Side-chain choices in a minibinder against an Immunity protein 40 domain

A site that mixes greasy side chains with charged groups and exposed backbone poses an awkward chemical problem: a binder has to cover the nonpolar surface without stranding polar atoms away from water. The Immunity protein 40 domain-containing protein from Burkholderiales presented such a site, made of a helix and the neighbouring strands and loops.

Target sequence: MSISKVLELYARSGRSLIDNGLNEAALPIAVAETALELFAQQRWRVLGGDVYHLTEDGRFESTYEDWFYEGDDVDASITVARDFIRSLNGRTGYVVFVVAEK

Starting minibinder, 71 residues: RPLTEEERTRYGGRQLTEEQKRELVRAFLEVSELVPDERVLELARDLFTTLGIADDVIEELLRRFREIKAQ

Predicted structure:
Amino acid sequence: MSISKVLELYARSGRSLIDNGLNEAALPIAVAETALELFAQQRWRVLGGDVYHLTEDGRFESTYEDWFYEGDDVDASITVARDFIRSLNGRTGYVVFVVAEK
Amino acid sequence: RPLTEEERTRYGGRQLTEEQKRELVRAFLEVSELVPDERVLELARDLFTTLGIADDVIEELLRRFREIKAQ
Repeated sequence: MSISKVLELYARSGRSLIDNGLNEAALPIAVAETALELFAQQRWRVLGGDVYHLTEDGRFESTYEDWFYEGDDVDASITVARDFIRSLNGRTGYVVFVVAEK
Repeated sequence: RPLTEEERTRYGGRQLTEEQKRELVRAFLEVSELVPDERVLELARDLFTTLGIADDVIEELLRRFREIKAQ
């Protein structure tokens, strides 16, 4: 059930990085905490993520802002990610999450 | 810094049970009621790669979705 909520969030709000040659999907920063709640429901660890902005020509460009979590605890990984996302508060931009299902 | 491709592959090569596969196909079908099928296909591959599901499983799921929609 909650995996369909993840897919729905990405289908409604996500953007593919395929034009940048990457098989990844980004979410606006504004919905990133919603994504984290869904990842927690799936019991997925968030290993980190990368922040992008959209250039005038419609391409993603890394801002070089990122974070990592190297532990093995799902809830701790969500907390680390949430703190990082909140530090971006109010910014226009996108996040690519890296997660692990364990 | 971004994770390397090896790190993403190591964490993302998961296989799924048949029940999990059926659940994901149902999720594709549910989402396809809200947005065009092309949108579902466009993002599902990238999403599930980012979320760590093995490529062969992702392609199987997308194939099942398309087969159901073709009926």

All the structures and binding effects described here were predicted by computation, and none was measured. Each round compared a variant with the baseline, meaning the best design up to that point.

1. The first mutation was D46G, in binder helix 3, where the aspartate hydrogen-bonded to target S16 and lay against target N23 and E24. The variant's predicted affinity was higher than that of the starting design, and it became the baseline. Glycine only grazed the target loop, but binder T49 now packed against target N23 and hydrogen-bonded to it. Removing a carboxylate beside the acidic E24 may have eased both repulsion and crowding.

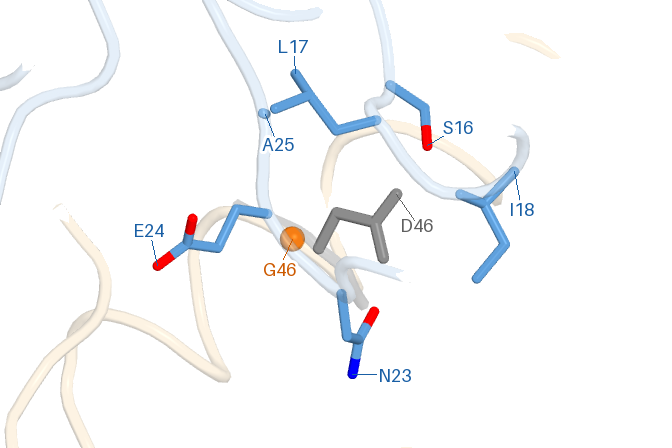
Binder D46G near target S16, N23, E24 and A25, with the old side chain in gray, the new residue in orange and target residues in blue. Only one of the repeated predictions is pictured each time, with dashes for its possible hydrogen bonds; the discussion ignores those that don't recur across predictions.

2. R39L replaced a helix 3 arginine that hydrogen-bonded to the backbone of target A11 and G14. As far as binding the target went, it was predicted to be strongly detrimental and was dropped. Leucine found no stable contact, and binder V35 and L43 lost their packing on target R12 and Y10, respectively. Leucine's side chain cannot donate hydrogen bonds, and new contacts elsewhere apparently did not compensate.

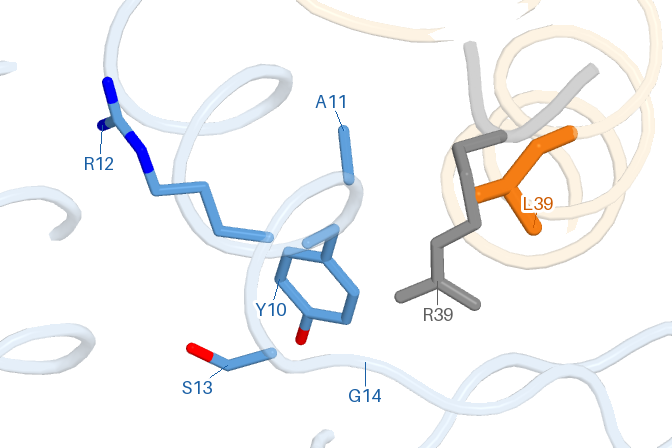
Binder R39L with target A11, R12 and G14.

3. L34F enlarged a helix 2 leucine that rested on target E8. The computed verdict was an impaired binder, so leucine stayed. The ring lay against target R12 instead, while binder V35 moved from R12 to target A11 and binder V31 lost target S4. The bulkier side chain probably disturbed the fit of its neighbours.

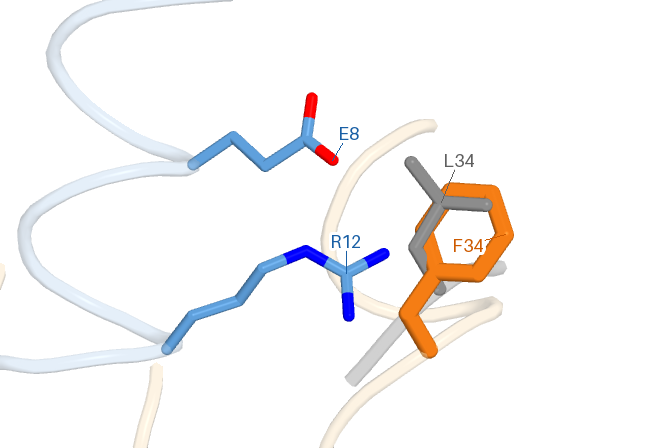
Binder L34F with target E8 and R12.

4. L43G and T50A came together in helix 3. L43 had packed against target Y10, A11, G14 and R15, while T50 only brushed the target strand from F97 to V99. Predicted binding after the pair was far better than that of the baseline, and both were carried forward. G43 made little contact, A50 formed a backbone-to-backbone hydrogen bond with target V99, and binder T49 gained packing on target E24 while losing its hydrogen bond to N23. Smaller residues plausibly let the helix settle closer, though neither mutation could be credited separately.

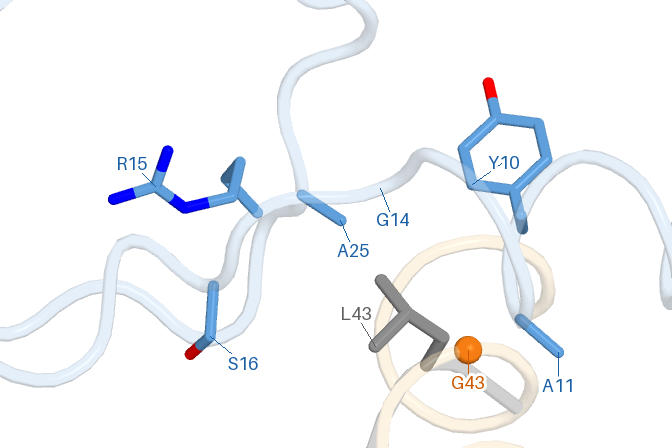
Binder L43G with target Y10, A11, G14 and R15.

5. V31N put an amide in place of the helix 2 valine that sat against target S4, L7 and E8. The variant's predicted affinity was far lower than the baseline's, and it was discarded. It could not be placed on the target reliably, so there were no new contacts to interpret. A likely cause was the cost of burying a polar group against L7.

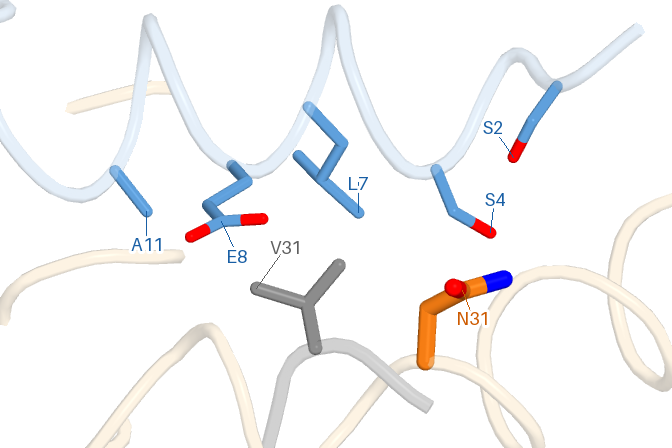
Binder V31N, laid onto the earlier design's pose, with target S4, L7 and E8.

6. This round combined A27N in helix 2 with L47F in helix 3. A27 had touched target S4, and L47 had nestled among target V6, L7, Y10 and W44. For target binding, the pair was predicted to be highly detrimental, and neither was kept. No dependable binding arrangement emerged. The ring may have been too large for that hydrophobic pocket, the amide may have been poorly accommodated, or both.

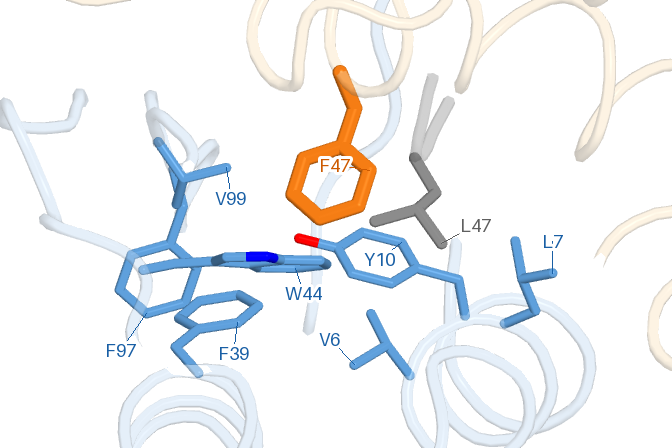
Binder L47F with target V6, L7, Y10 and W44.

7. E30Q in helix 2 was paired with L51M in helix 3. E30 had hydrogen-bonded to target S4, and L51 had packed against target W44, V99 and E101. The modelled verdict was an equivalent binder, leaving the baseline unchanged. Q30 kept the hydrogen bond and also packed on S4, while M51 held W44 and V99 and traded E101 for target I3. Both conservative swaps seemed to preserve the chemistry that mattered.

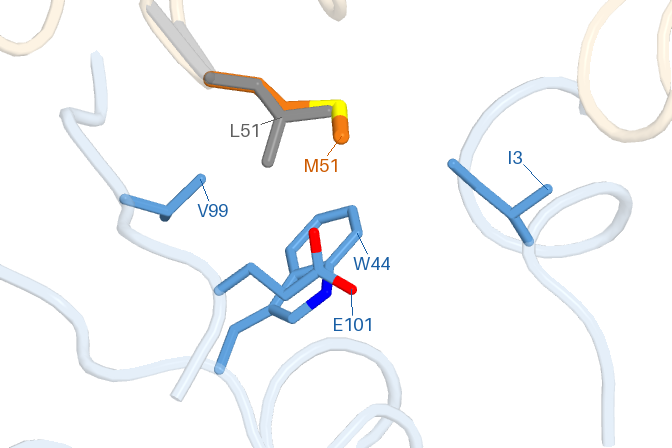
Binder L51M with target I3, W44, V99 and E101.

8. L47R changed the helix 3 leucine surrounded by target V6, L7, Y10 and W44. Binding afterwards was predicted to be far worse than that of the baseline, so leucine was retained. The variant had no reliable position on the target. Arginine would probably have had to shed water and bury its charge among largely nonpolar side chains.

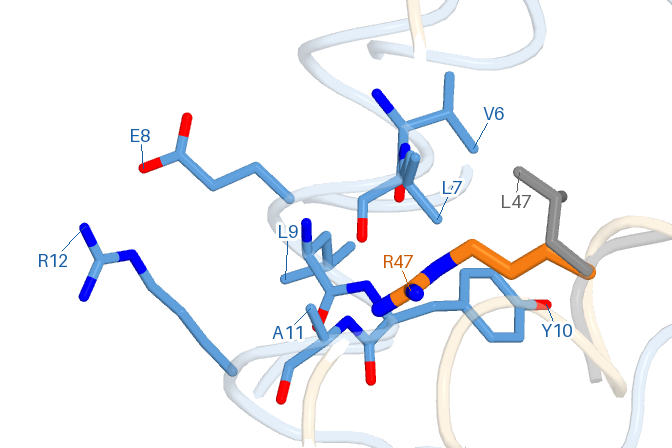
Binder L47R, laid onto the earlier design's pose, with target V6, L7 and Y10.

9. F28I exchanged a helix 2 aromatic ring, which leaned on target L7, for a smaller branched side chain. This variant had higher predicted affinity than the baseline and took its place. Isoleucine still packed against L7, while binder R39 lost its packing on target A11 and its hydrogen bond to the G14 backbone. Isoleucine may have fitted more comfortably, but the contacts did not explain the gain.

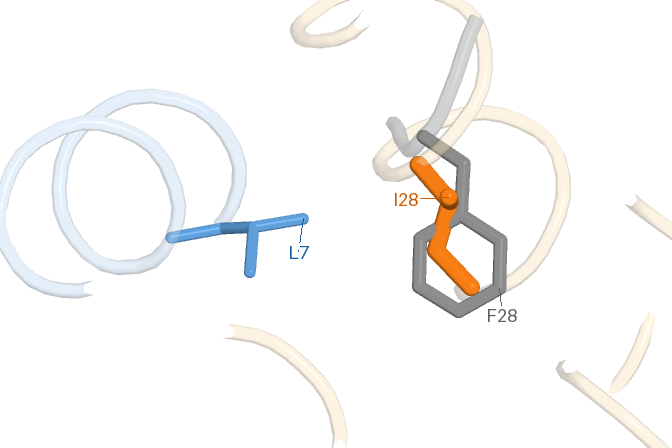
Binder F28I with target L7.

10. V40W placed a tryptophan in helix 3, where valine had made only glancing contact with target L7 and A11. In terms of predicted binding, it was severely detrimental and went no further. W40 and binder V35 both gained packing on A11, but binder E42 lost target S16 and binder L51 lost target E101. Losses that far apart suggested that the indole acted as a wedge under the helix.

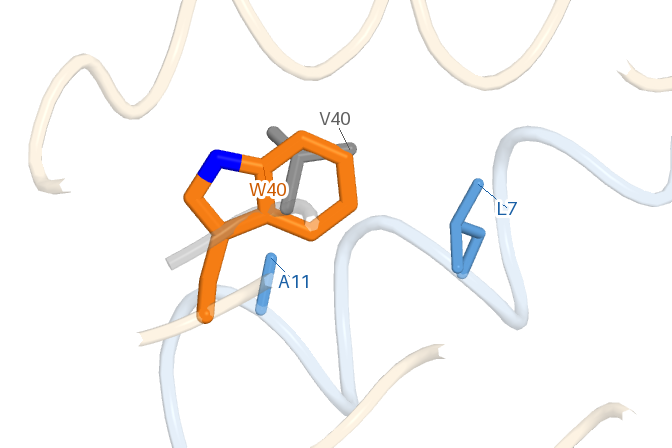
Binder V40W with target L7 and A11.

11. A27V added two methyl groups to a helix 2 alanine that by now only skimmed target I3, S4 and L7. The predicted verdict was a comparable binder, and alanine stayed. Valine packed against all three target residues. There appeared to be room for it, but filling that room brought no clear benefit.

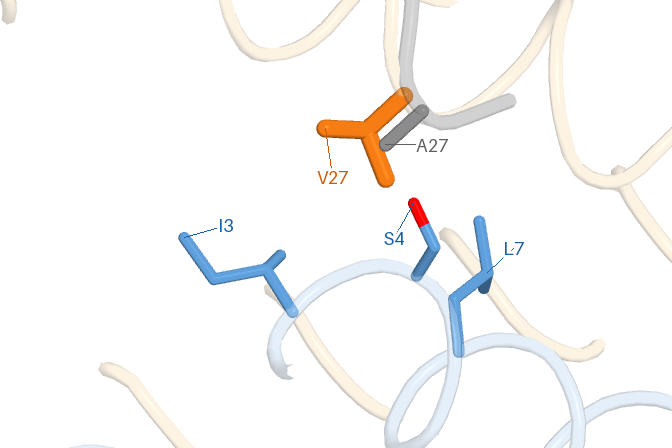
Binder A27V with target I3, S4 and L7.

12. G46Y revisited the helix 3 glycine, which lightly touched target Y10, N23, E24 and A25. Computed binding after the mutation was far worse than that of the baseline, and glycine remained. Tyrosine hydrogen-bonded to target S16 and packed on S16 and A25. However, binder E42 lost S16, binder T49 lost E24, and the backbone bond between binder A50 and target V99 disappeared. As with aspartate, a side chain here seemed to make its own contacts at the expense of the helix's close approach.

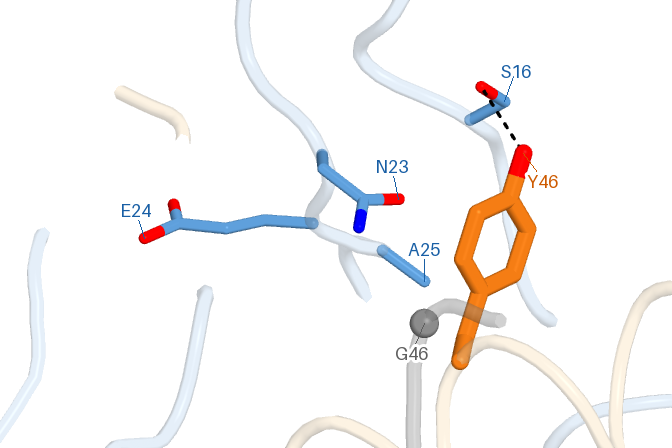
Binder G46Y with target S16, N23, E24 and A25.

13. V31A shortened the helix 2 valine lying across target S4, L7 and E8. The variant's expected affinity was far lower than the baseline's, and it was set aside. Alanine hardly reached those residues, and binder L51 lost target E101. Together with the asparagine result, this suggested that the position needed enough nonpolar bulk to meet the target helix.

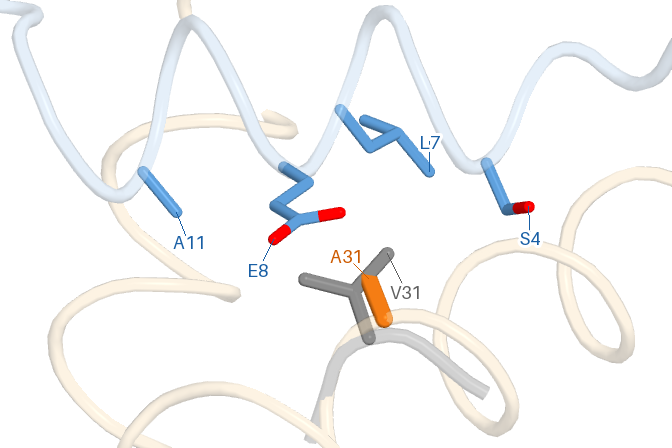
Binder V31A with target S4, L7, E8 and A11.

14. L51F introduced a ring where the helix 3 leucine contacted target W44, V99 and E101. As far as target binding went, it was modelled as detrimental and was not adopted. Phenylalanine kept all three partners and added target A100, and binder R39 regained its bond to the backbone of target G14. These contacts did not account for the decline, although a rigid ring may have fitted less easily than leucine or methionine.

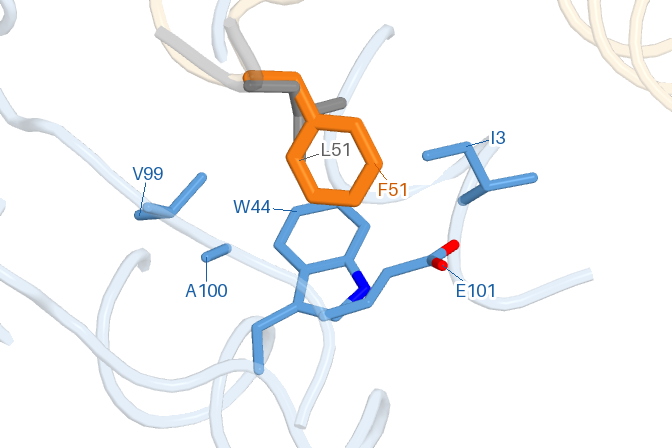
Binder L51F with target W44, V99, A100 and E101.

15. V31A was tried again, now with A50S in helix 3. V31 had packed on target S4, L7 and E8, and A50 had made the backbone bond to target V99. The computed verdict was an impaired binder, and the baseline stood. The binder shifted on the target, with A31 now against L7, while S50 kept the V99 bond and added one to the backbone of target F97. The setback was smaller than with V31A alone, so serine may have partly compensated, though it was never tested with valine in place.

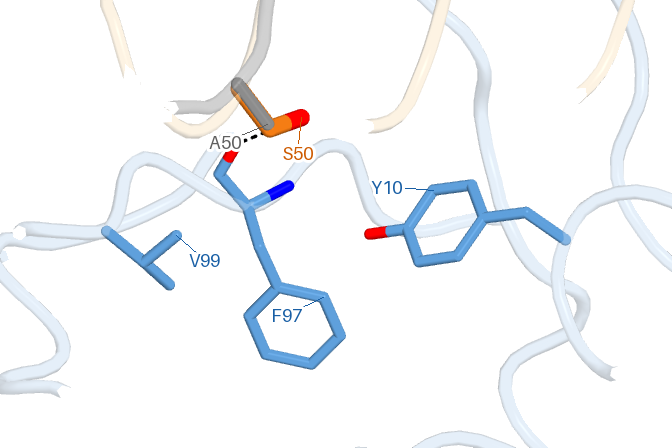
Binder A50S with target Y10, F97 and V99.

16. V31R put a long, positively charged side chain at the same helix 2 position, where valine met target S4, L7 and E8. Predicted binding was far poorer than that of the baseline, and valine was kept. No trustworthy complex was obtained. Any attraction to E8 was presumably outweighed by the difficulty of fitting a large charged group beside L7.

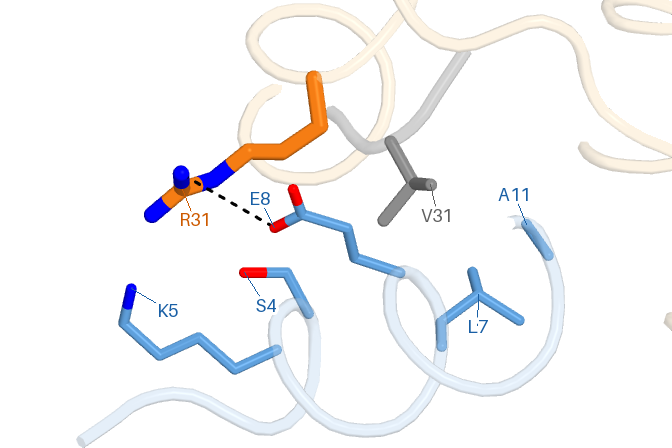
Binder V31R, laid onto the earlier design's pose, with target S4, K5, L7 and E8.

17. L34K replaced a helix 2 leucine that at this stage had only faint contact with target E8 and R12. The variant's predicted affinity was similar to the baseline's, and it was not carried forward. Lysine formed a salt bridge with E8. Such pairs often gain little at the edge of an interface, where water already satisfies both charges, and that may have applied here.

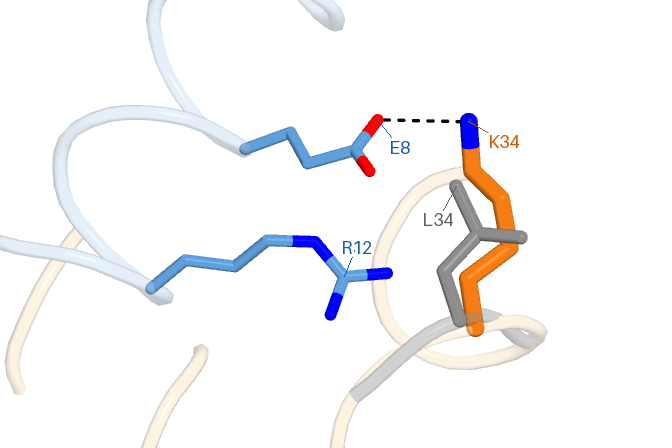
Binder L34K with target E8 and R12.

18. A44S added a hydroxyl to a helix 3 alanine that just brushed target L7. For binding the target, it was predicted to be neutral, and the baseline was retained. Serine touched L7 just as lightly, and binder R39 recovered its hydrogen bond to the backbone of target G14. So small a change at a marginal contact probably left the fit much as it was.

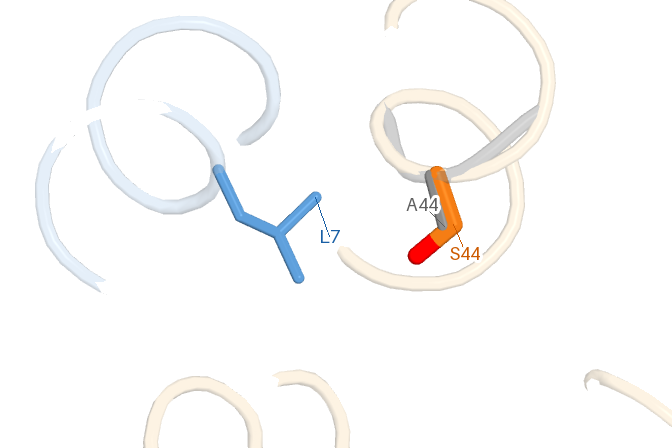
Binder A44S with target L7.

The best design overall was the baseline from round 9, carrying F28I, L43G, D46G and T50A. It was predicted to bind far better than the start, and its interface was modelled with confidence.

Final sequence: RPLTEEERTRYGGRQLTEEQKRELVRAILEVSELVPDERVLEGARGLFTALGIADDVIEELLRRFREIKAQ

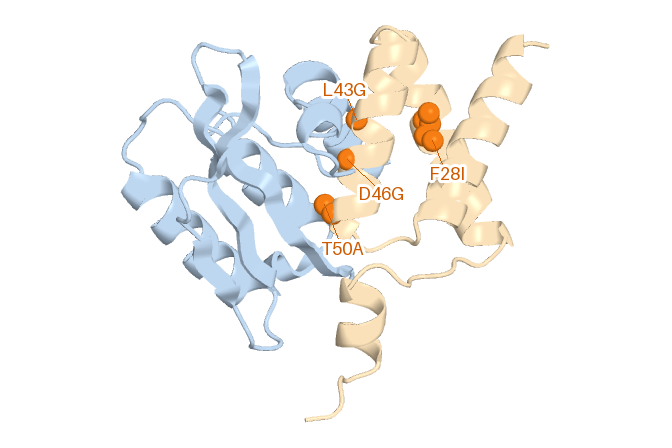
The whole final complex, with the target in pale blue, the binder in pale orange and the side chains that differ from the start as orange spheres.

For this target, the predictions favored a core of medium-sized aliphatic side chains. Binder V31 lay across target S4, L7 and E8, binder L47 sat among target I3, V6, L7, Y10 and W44, and binder L51 covered target W44, V99 and E101. Valine outranked every alternative tried at position 31, isoleucine was preferred to phenylalanine at 28, and leucine or methionine served at 51. Along helix 3 they favored very small residues: glycine at 46, and glycine at 43 together with alanine at 50, probably because these let the binder's backbone reach target V99.

Polar contacts surrounded that core, including binder E30 with target S4 and the untested pairings of binder E6, R14 and D55 with target R45, E101 and N23, respectively. Valine at 27, lysine at 34 and serine at 44 were tolerated without predicted gain. The predictions argued against aromatic bulk at binder positions 34, 40, 46 and 51, arginine at 31 or 47, alanine or asparagine at 31, and leucine in place of R39. Overall, they favored a snug fit of the two contacting helices over extra contacts from any one side chain.